The target was a DUF86 domain-containing protein from Methylocystaceae.

Target sequence: MRRKTPLAPVGHMLESAVLALSYVEGMSKDDFVADRRTRQAVVMNLLIIGEMAGRLARDHNEFCAKYPDAPWLKMTSMRNRIAHGYFELDLDIVWDTVNYSLPELIAFLEPIHKELLRQDSRC

Starting nanobody, numbered sequentially like the target: QVQLVESGGGLVQAGDSLRLACAASGITFSRYIMGWFRQAPGKEREYIARIFPSLGITYYADSVKGRYTISRDNAKNTAYLQMNSLKPEDTANYYCAASLPFFDYPDETDFDYWGQGTQVTVSS

In silico complex, binder last:
């Protein structure tokens, strides 16, 4: 019997956050602005994070309600800004999100993901 | 149960200074961006300033740059707006706002929590 849980979207968010942070490792902001490939890879992972946050809000509202100090609405808004305004995207905001917000998101999601994995393996 | 309570508004004369405070409860204050907005009668709510939690990085709207200073005291769960060289055009209801940092734009849709406002009136 399959349980519907937030495991998959949380796992995708965590993976994408780790990847985006890793892509800018050792870069300055000027390096990032000059590197189109890295910018595109980072932005794609931010888009995935926002899409998965949207799925959690739709399909697992009770889960999101347990964590009111997580930026659920801002993550969904980010997805919409990327999807509908990619060429107008503020690279300073992208850079700040990766360097200042993703480490906190990873720290927040890691213990939750581990607990969800433990719950899933008991089935 | 999140509460943001502004104080320090009042009537002043052009050229005066005024300090607004925003006391927060019901949030982990040290994790939040604090921001100030204002709304003059018949106008849209206007972004003024914001201060980030970790590094204390500050941003200002062009209309107040050089005249206003935002600050925070995490021990008191309070944000401040120091307003210098006030002009009649600064007359407005001033609102404190708070949000968690993530993909942060300087507009009102980016803020989750709002105070009731404090009136600042600058006479000529």
């Amino acid at each position: 019997m399959r349980r519907k849980t937030p495991l998959a979207p949380v796992g995708h968010m965590l993976e994408s956050a780790v990847l985006a942070l890793s892509y800018v490792e050792g870069m300055s902001k000027d390096d990032f602005v000059a590197d189109r490939r890295t910018r595109q890879a980072v932005v794609m992972n931010l888009l995935i994070i926002g899409e998965m946050a949207g799925r959690l809000a739709r399909d697992h509202n009770e889960f999101c309600a347990k964590y009111p100090d997580a930026p659920w609405l801002k993550m969904t808004s980010m997805r919409n800004r990327i999807a509908h305004g990619y060429f107008e995207l503020d690279l300073d905001i992208v850079w700040d999100t990766v360097n200042y917000s993703l480490p906190e998101l990873i720290a927040f999601l890691e213990p939750i993901h581990k607990e969800l994995l433990r719950q899933d393996s008991r089935c | 149960q999140v509460q943001l309570v502004e104080s320090g508004g009042g009537l002043v004369q052009a050229g005066d200074s005024l300090r607004l405070a925003c006391a927060a409860s019901g949030i982990t204050f040290s994790r939040y961006i604090m921001g100030w907005f204002r709304q003059a009668p018949g106008k849209e709510r206007e972004y003024i300033a914001r201060i980030f939690p970790s590094l204390g990085i500050t941003y200002y709207a062009d209309s107040v740059k050089g005249r206003y200073t935002i600050s925070r005291d995490n021990a008191k769960n309070t944000a401040y707006l120091q307003m210098n060289s006030l002009k009649p055009e600064d007359t407005a209801n001033y609102y404190c706002a708070a949000s968690l940092p993530f993909f942060d734009y300087p507009d009102e849709t980016d803020f989750d929590y709002w105070g009731q406002g404090t009136q600042v009136t600058v006479s000529s």

All structures and binding effects here came from computation, not measurement.

The first mutant combined Y105E and D110S in the binder's CDR3. Y105 had rested against target R81 and I93, and D110 had formed a salt bridge with target K74. The pair rendered the binder more potent in prediction, and this mutant became the template. E105 kept the I93 contact and formed a salt bridge with R81, while S110 made a backbone hydrogen bond with K74. The new charge pairing may have outweighed repulsion from nearby target D90.

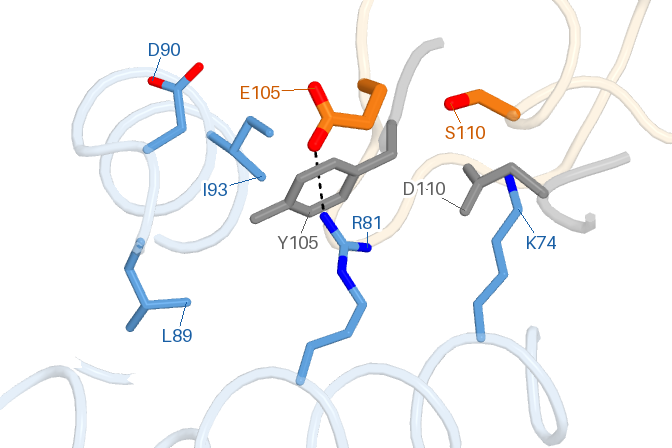
Y105E and D110S near target K74, R81, D90 and I93, with old side chains gray, new ones orange and target residues blue. In every panel, a dashed line is a polar contact in that particular model; the text counts only contacts that most of the models share.

Next came I33A in CDR1 and F52R in CDR2. I33 had no stable target contact, while F52 lay against target Y100. In silico, affinity rose, and both substitutions were carried forward. The binder shifted, A33 stayed out of contact, and R52 met target I93 and formed a salt bridge with D96. Arginine plausibly suited this acidic spot, though its effect was not isolated.

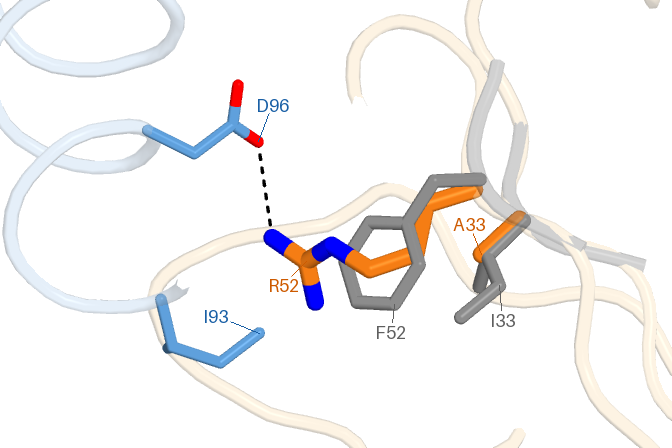
F52R and I33A with target I93 and D96, the old binder laid onto the new pose.

L55R and F102Q replaced a CDR2 leucine touching target D92, I93 and D96, and a CDR3 phenylalanine nestled among target P71, K74, M75, M78, S101, L102 and L105. Predicted affinity fell far below the template's. No reliable binding arrangement emerged, perhaps because glutamine was a poor substitute for a ring in that largely hydrophobic pocket.

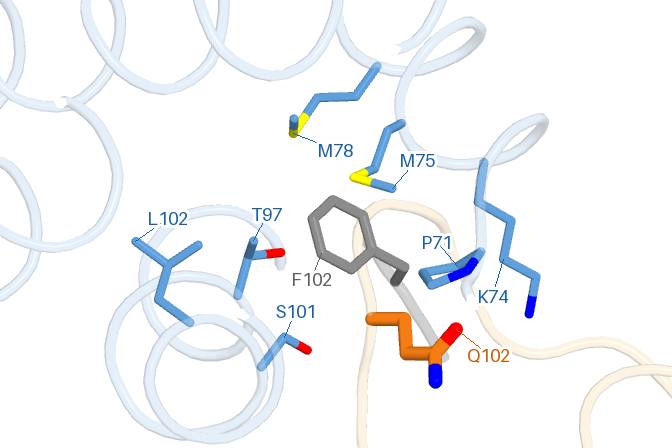
F102Q with target P71, K74, M75, M78 and L102.

L100Q and P101A changed neighbors in CDR3. L100 had a backbone hydrogen bond with target K74, and P101 only grazed target Y100 and S101. When both entered the template, modelled binding declined sharply. Q100 added a hydrogen bond to the target's D69 backbone, but binder F102 lost touch with target L102 and L105. Removing proline may have loosened the loop.

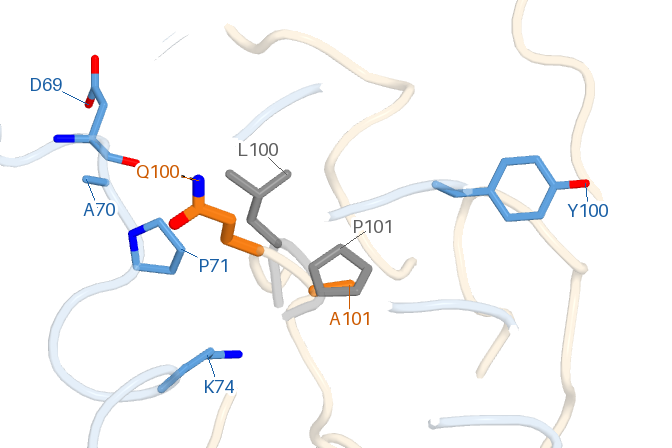
L100Q and P101A with target D69, P71, K74 and Y100.

Another mutant paired L100Y with S110D, at the backbone link to target K74 and a serine that just brushed the same lysine. Its predicted hold on the target was much weaker. Y100 spread over target D69, A70 and P71, and D110 made a backbone hydrogen bond with K74, but the binder moved and its R31 lost a salt bridge to target E104. Either larger side chain could have been responsible.

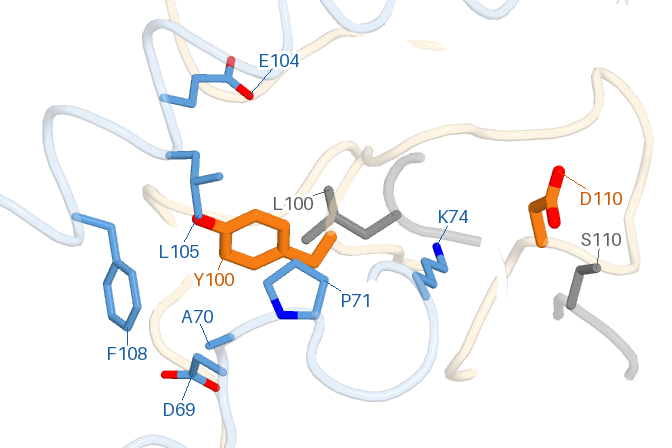
L100Y and S110D with target D69, A70, P71 and K74.

S110N then altered that lightly touching serine alone. The prediction: a far worse binder. N110 made a backbone hydrogen bond with target K74, while binder R52 and D104 lost contact with target I93. The position may have needed a small residue, though the contacts showed no clear cause.

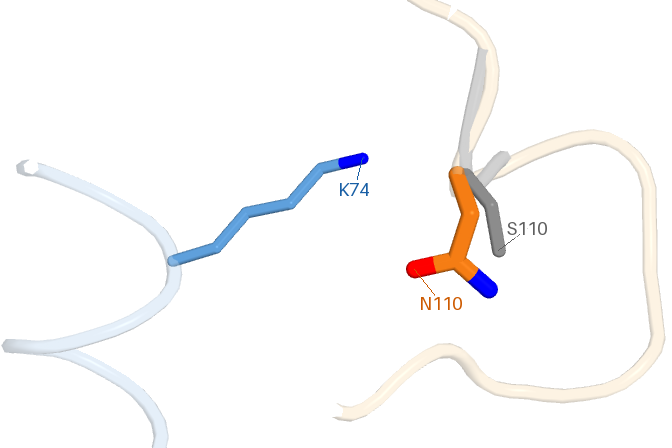
S110N with target K74, the old binder laid onto the new pose.

L55M and D104L replaced the CDR2 leucine on target D92, I93 and D96, and a CDR3 aspartate against I93. They rendered the binder much less potent in the model. The pose changed, M55 found no lasting contact, L104 only skimmed target R81 and I93, and binder L100 lost its bond to K74. Neither hydrophobic replacement seemed to find a surface to settle on.

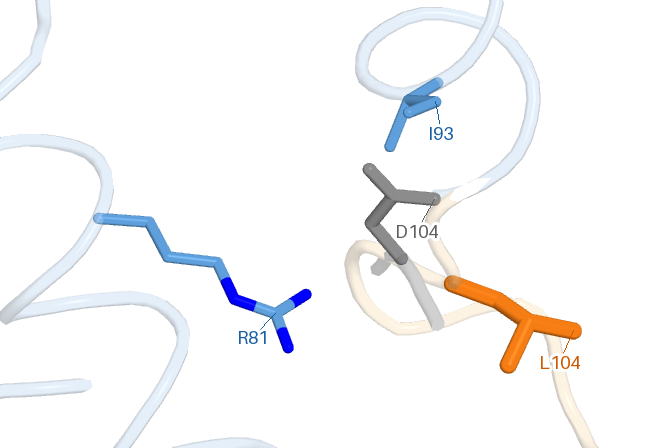
D104L with target R81 and I93.

L100I returned to the leucine whose steady contact was its backbone bond with target K74. In silico, this single substitution raised affinity, and the mutant became the template. I100 kept the bond and packed against target D69 and P71. Binder T28 and Y32 gained hydrogen bonds to D69, although R31 lost its salt bridge. Isoleucine's branching close to the backbone probably fitted this target loop better.

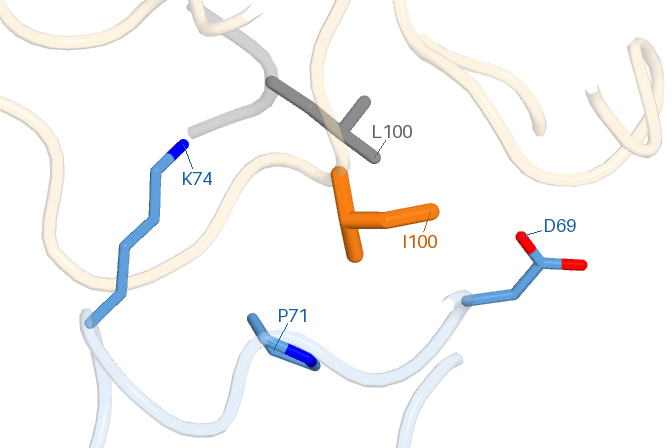
L100I with target D69, P71 and K74.

I100A and P101L changed that isoleucine and the adjoining proline, which had a backbone hydrogen bond with target S101. Computed affinity dropped steeply relative to the template. Both backbone bonds survived, but position 100 lost its packing, the binder shifted, and the CDR1 hydrogen bonds to target D69 vanished. Alanine was probably too small, and losing proline may have contributed.

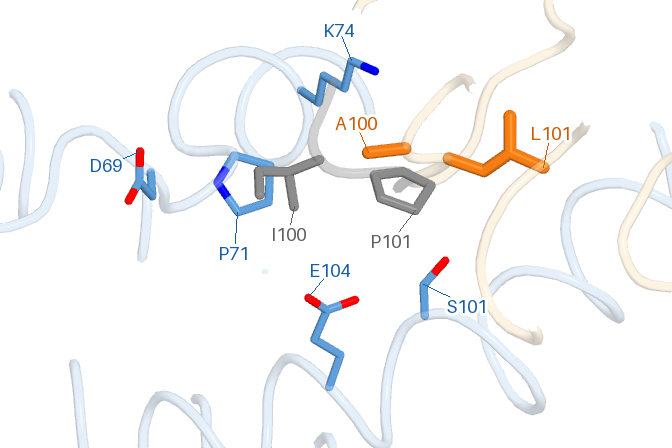
I100A and P101L with target D69, P71, K74 and S101.

Y32E replaced a CDR1 tyrosine hydrogen-bonded to target D69. When it was introduced, predicted binding held roughly steady, and the template was kept. E32 lost the bond and sat near D69's like charge, suggesting that this contact mattered little.

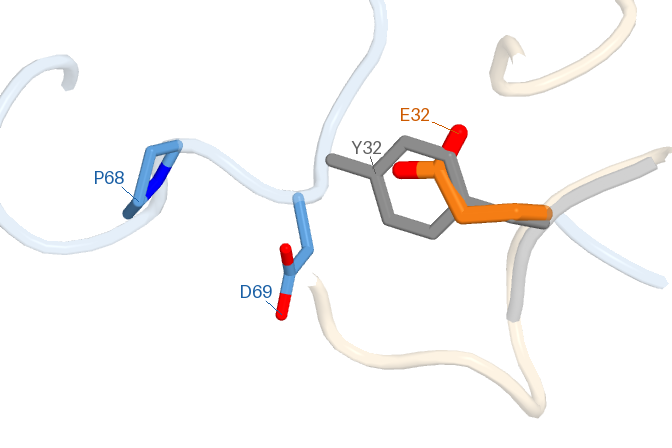
Y32E with target P68 and D69.

R31L and F102N removed a CDR1 arginine lying on target D69 and F108, and the pocket-filling phenylalanine of CDR3. This mutant's modelled hold was far weaker. As with the earlier amide at position 102, no dependable pose was found. That pointed to a need for the hydrophobic ring, although neither substitution at 102 was tested alone.

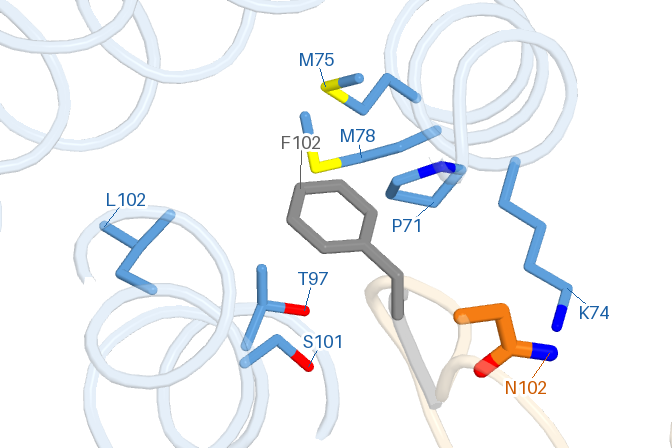
F102N with target P71, K74, M75, M78 and L102.

P53D changed a CDR2 proline resting on target E104. The computed result: a worse binder. D53 made no stable contact, and neighboring R52 lost its salt bridge with target D96. An acid was probably unwelcome beside this negatively charged stretch.

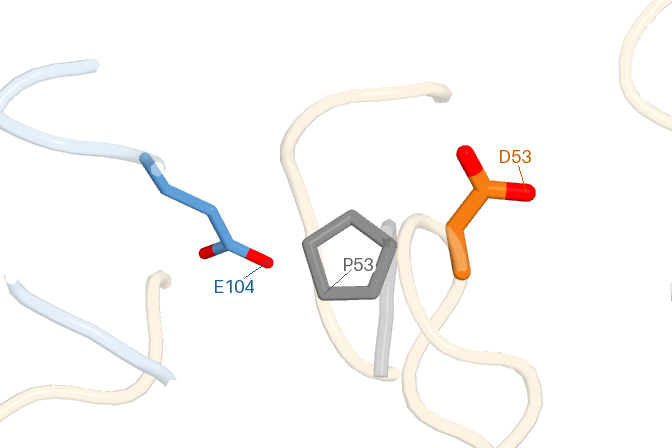
P53D with target E104.

F103A and D104E came together in CDR3. F103 had covered target M78, R81, I93 and T97, while D104 now formed a salt bridge with target K74. The pair rendered the binder far less potent in prediction. The new glutamate kept that bridge, but A103 packed only against M78, and binder R52 and E105 lost their salt bridges. Stripping away the ring likely left a hydrophobic patch underfilled.

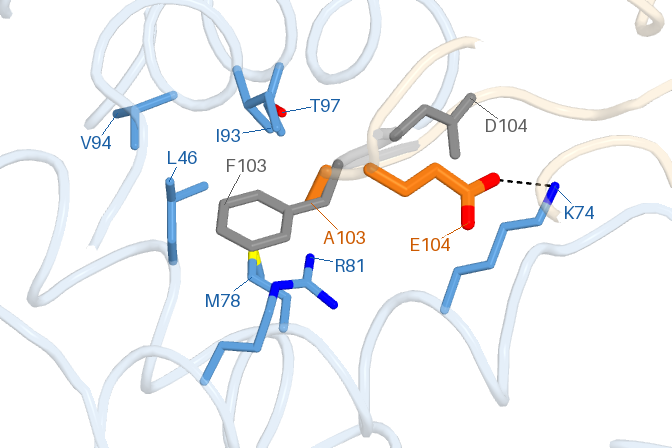
F103A and D104E with target K74, M78, R81, I93 and T97.

A33M and S110E enlarged a CDR1 alanine with no steady contact and the serine now backbone-bonded to target K74. In silico, affinity fell substantially. M33 still made no contact, E110 kept the backbone bond without forming a salt bridge, and binder R52 lost its bridge to target D96. This again fitted a preference for a small residue at 110, though methionine may have shared the blame.

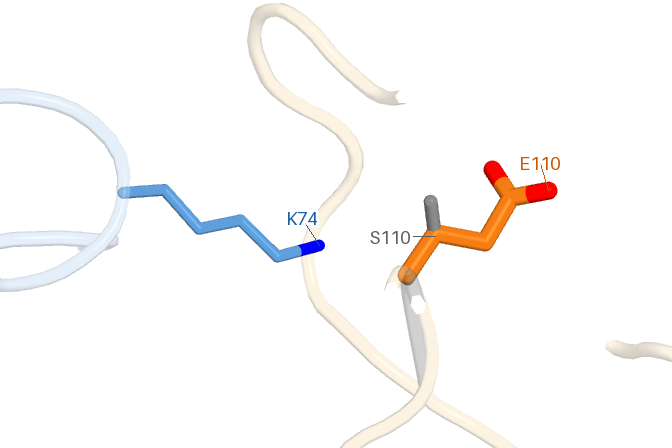
S110E with target K74.

I100F and F103L replaced the isoleucine on target D69 and P71 and the ring over M78, R81, I93 and T97. Predicted affinity decreased greatly against the template. The binder shifted: F100 left D69 and reached target S101 and E104, while L103 touched M78, I82, I93 and V94. CDR1 lost its hydrogen bonds to D69, so hydrophobicity alone apparently could not replace the original shapes.

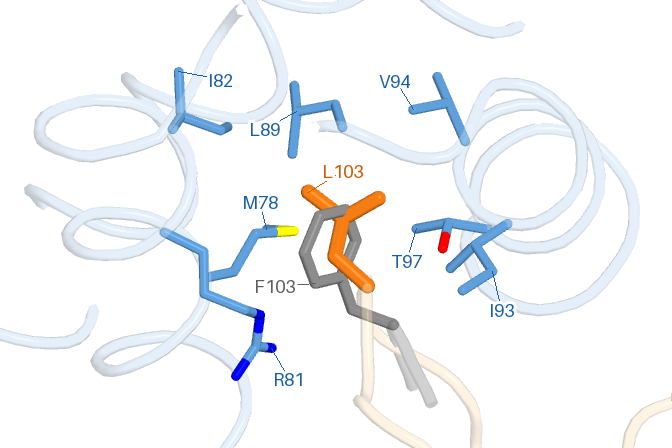
F103L with target M78, R81, I82, I93, V94 and T97.

The best design overall was therefore the template carrying I33A, F52R, L100I, Y105E and D110S. It was predicted to bind far better than the starting nanobody, with a confidently modelled interface.

Final sequence: QVQLVESGGGLVQAGDSLRLACAASGITFSRYAMGWFRQAPGKEREYIARIRPSLGITYYADSVKGRYTISRDNAKNTAYLQMNSLKPEDTANYYCAASIPFFDEPDETSFDYWGQGTQVTVSS

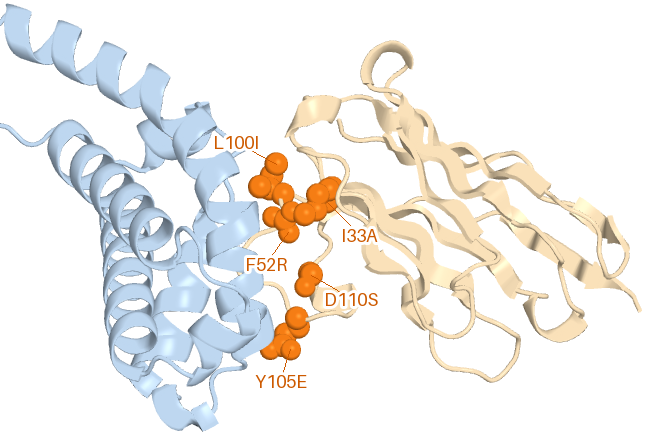
The final complex, with the target pale blue, the binder pale orange and side chains that differ from the start as orange spheres.

The predictions favored a hydrophobic CDR3 core: binder F102 among target P71, M75, M78 and L102, F103 over M78, I93 and T97, and I100 against D69 and P71, with P101 retained between them. Around it they favored complementary charges, with binder D104 and E105 meeting target K74 and R81, and R52 meeting target D96 and E104. They also preferred serine at 110 and proline at 53, while position 32 tolerated glutamate. They disfavored an acid at 53 and larger residues at 110. On the less certain evidence of paired substitutions, they also argued against losing either phenylalanine or putting a polar, tiny or aromatic side chain at 100.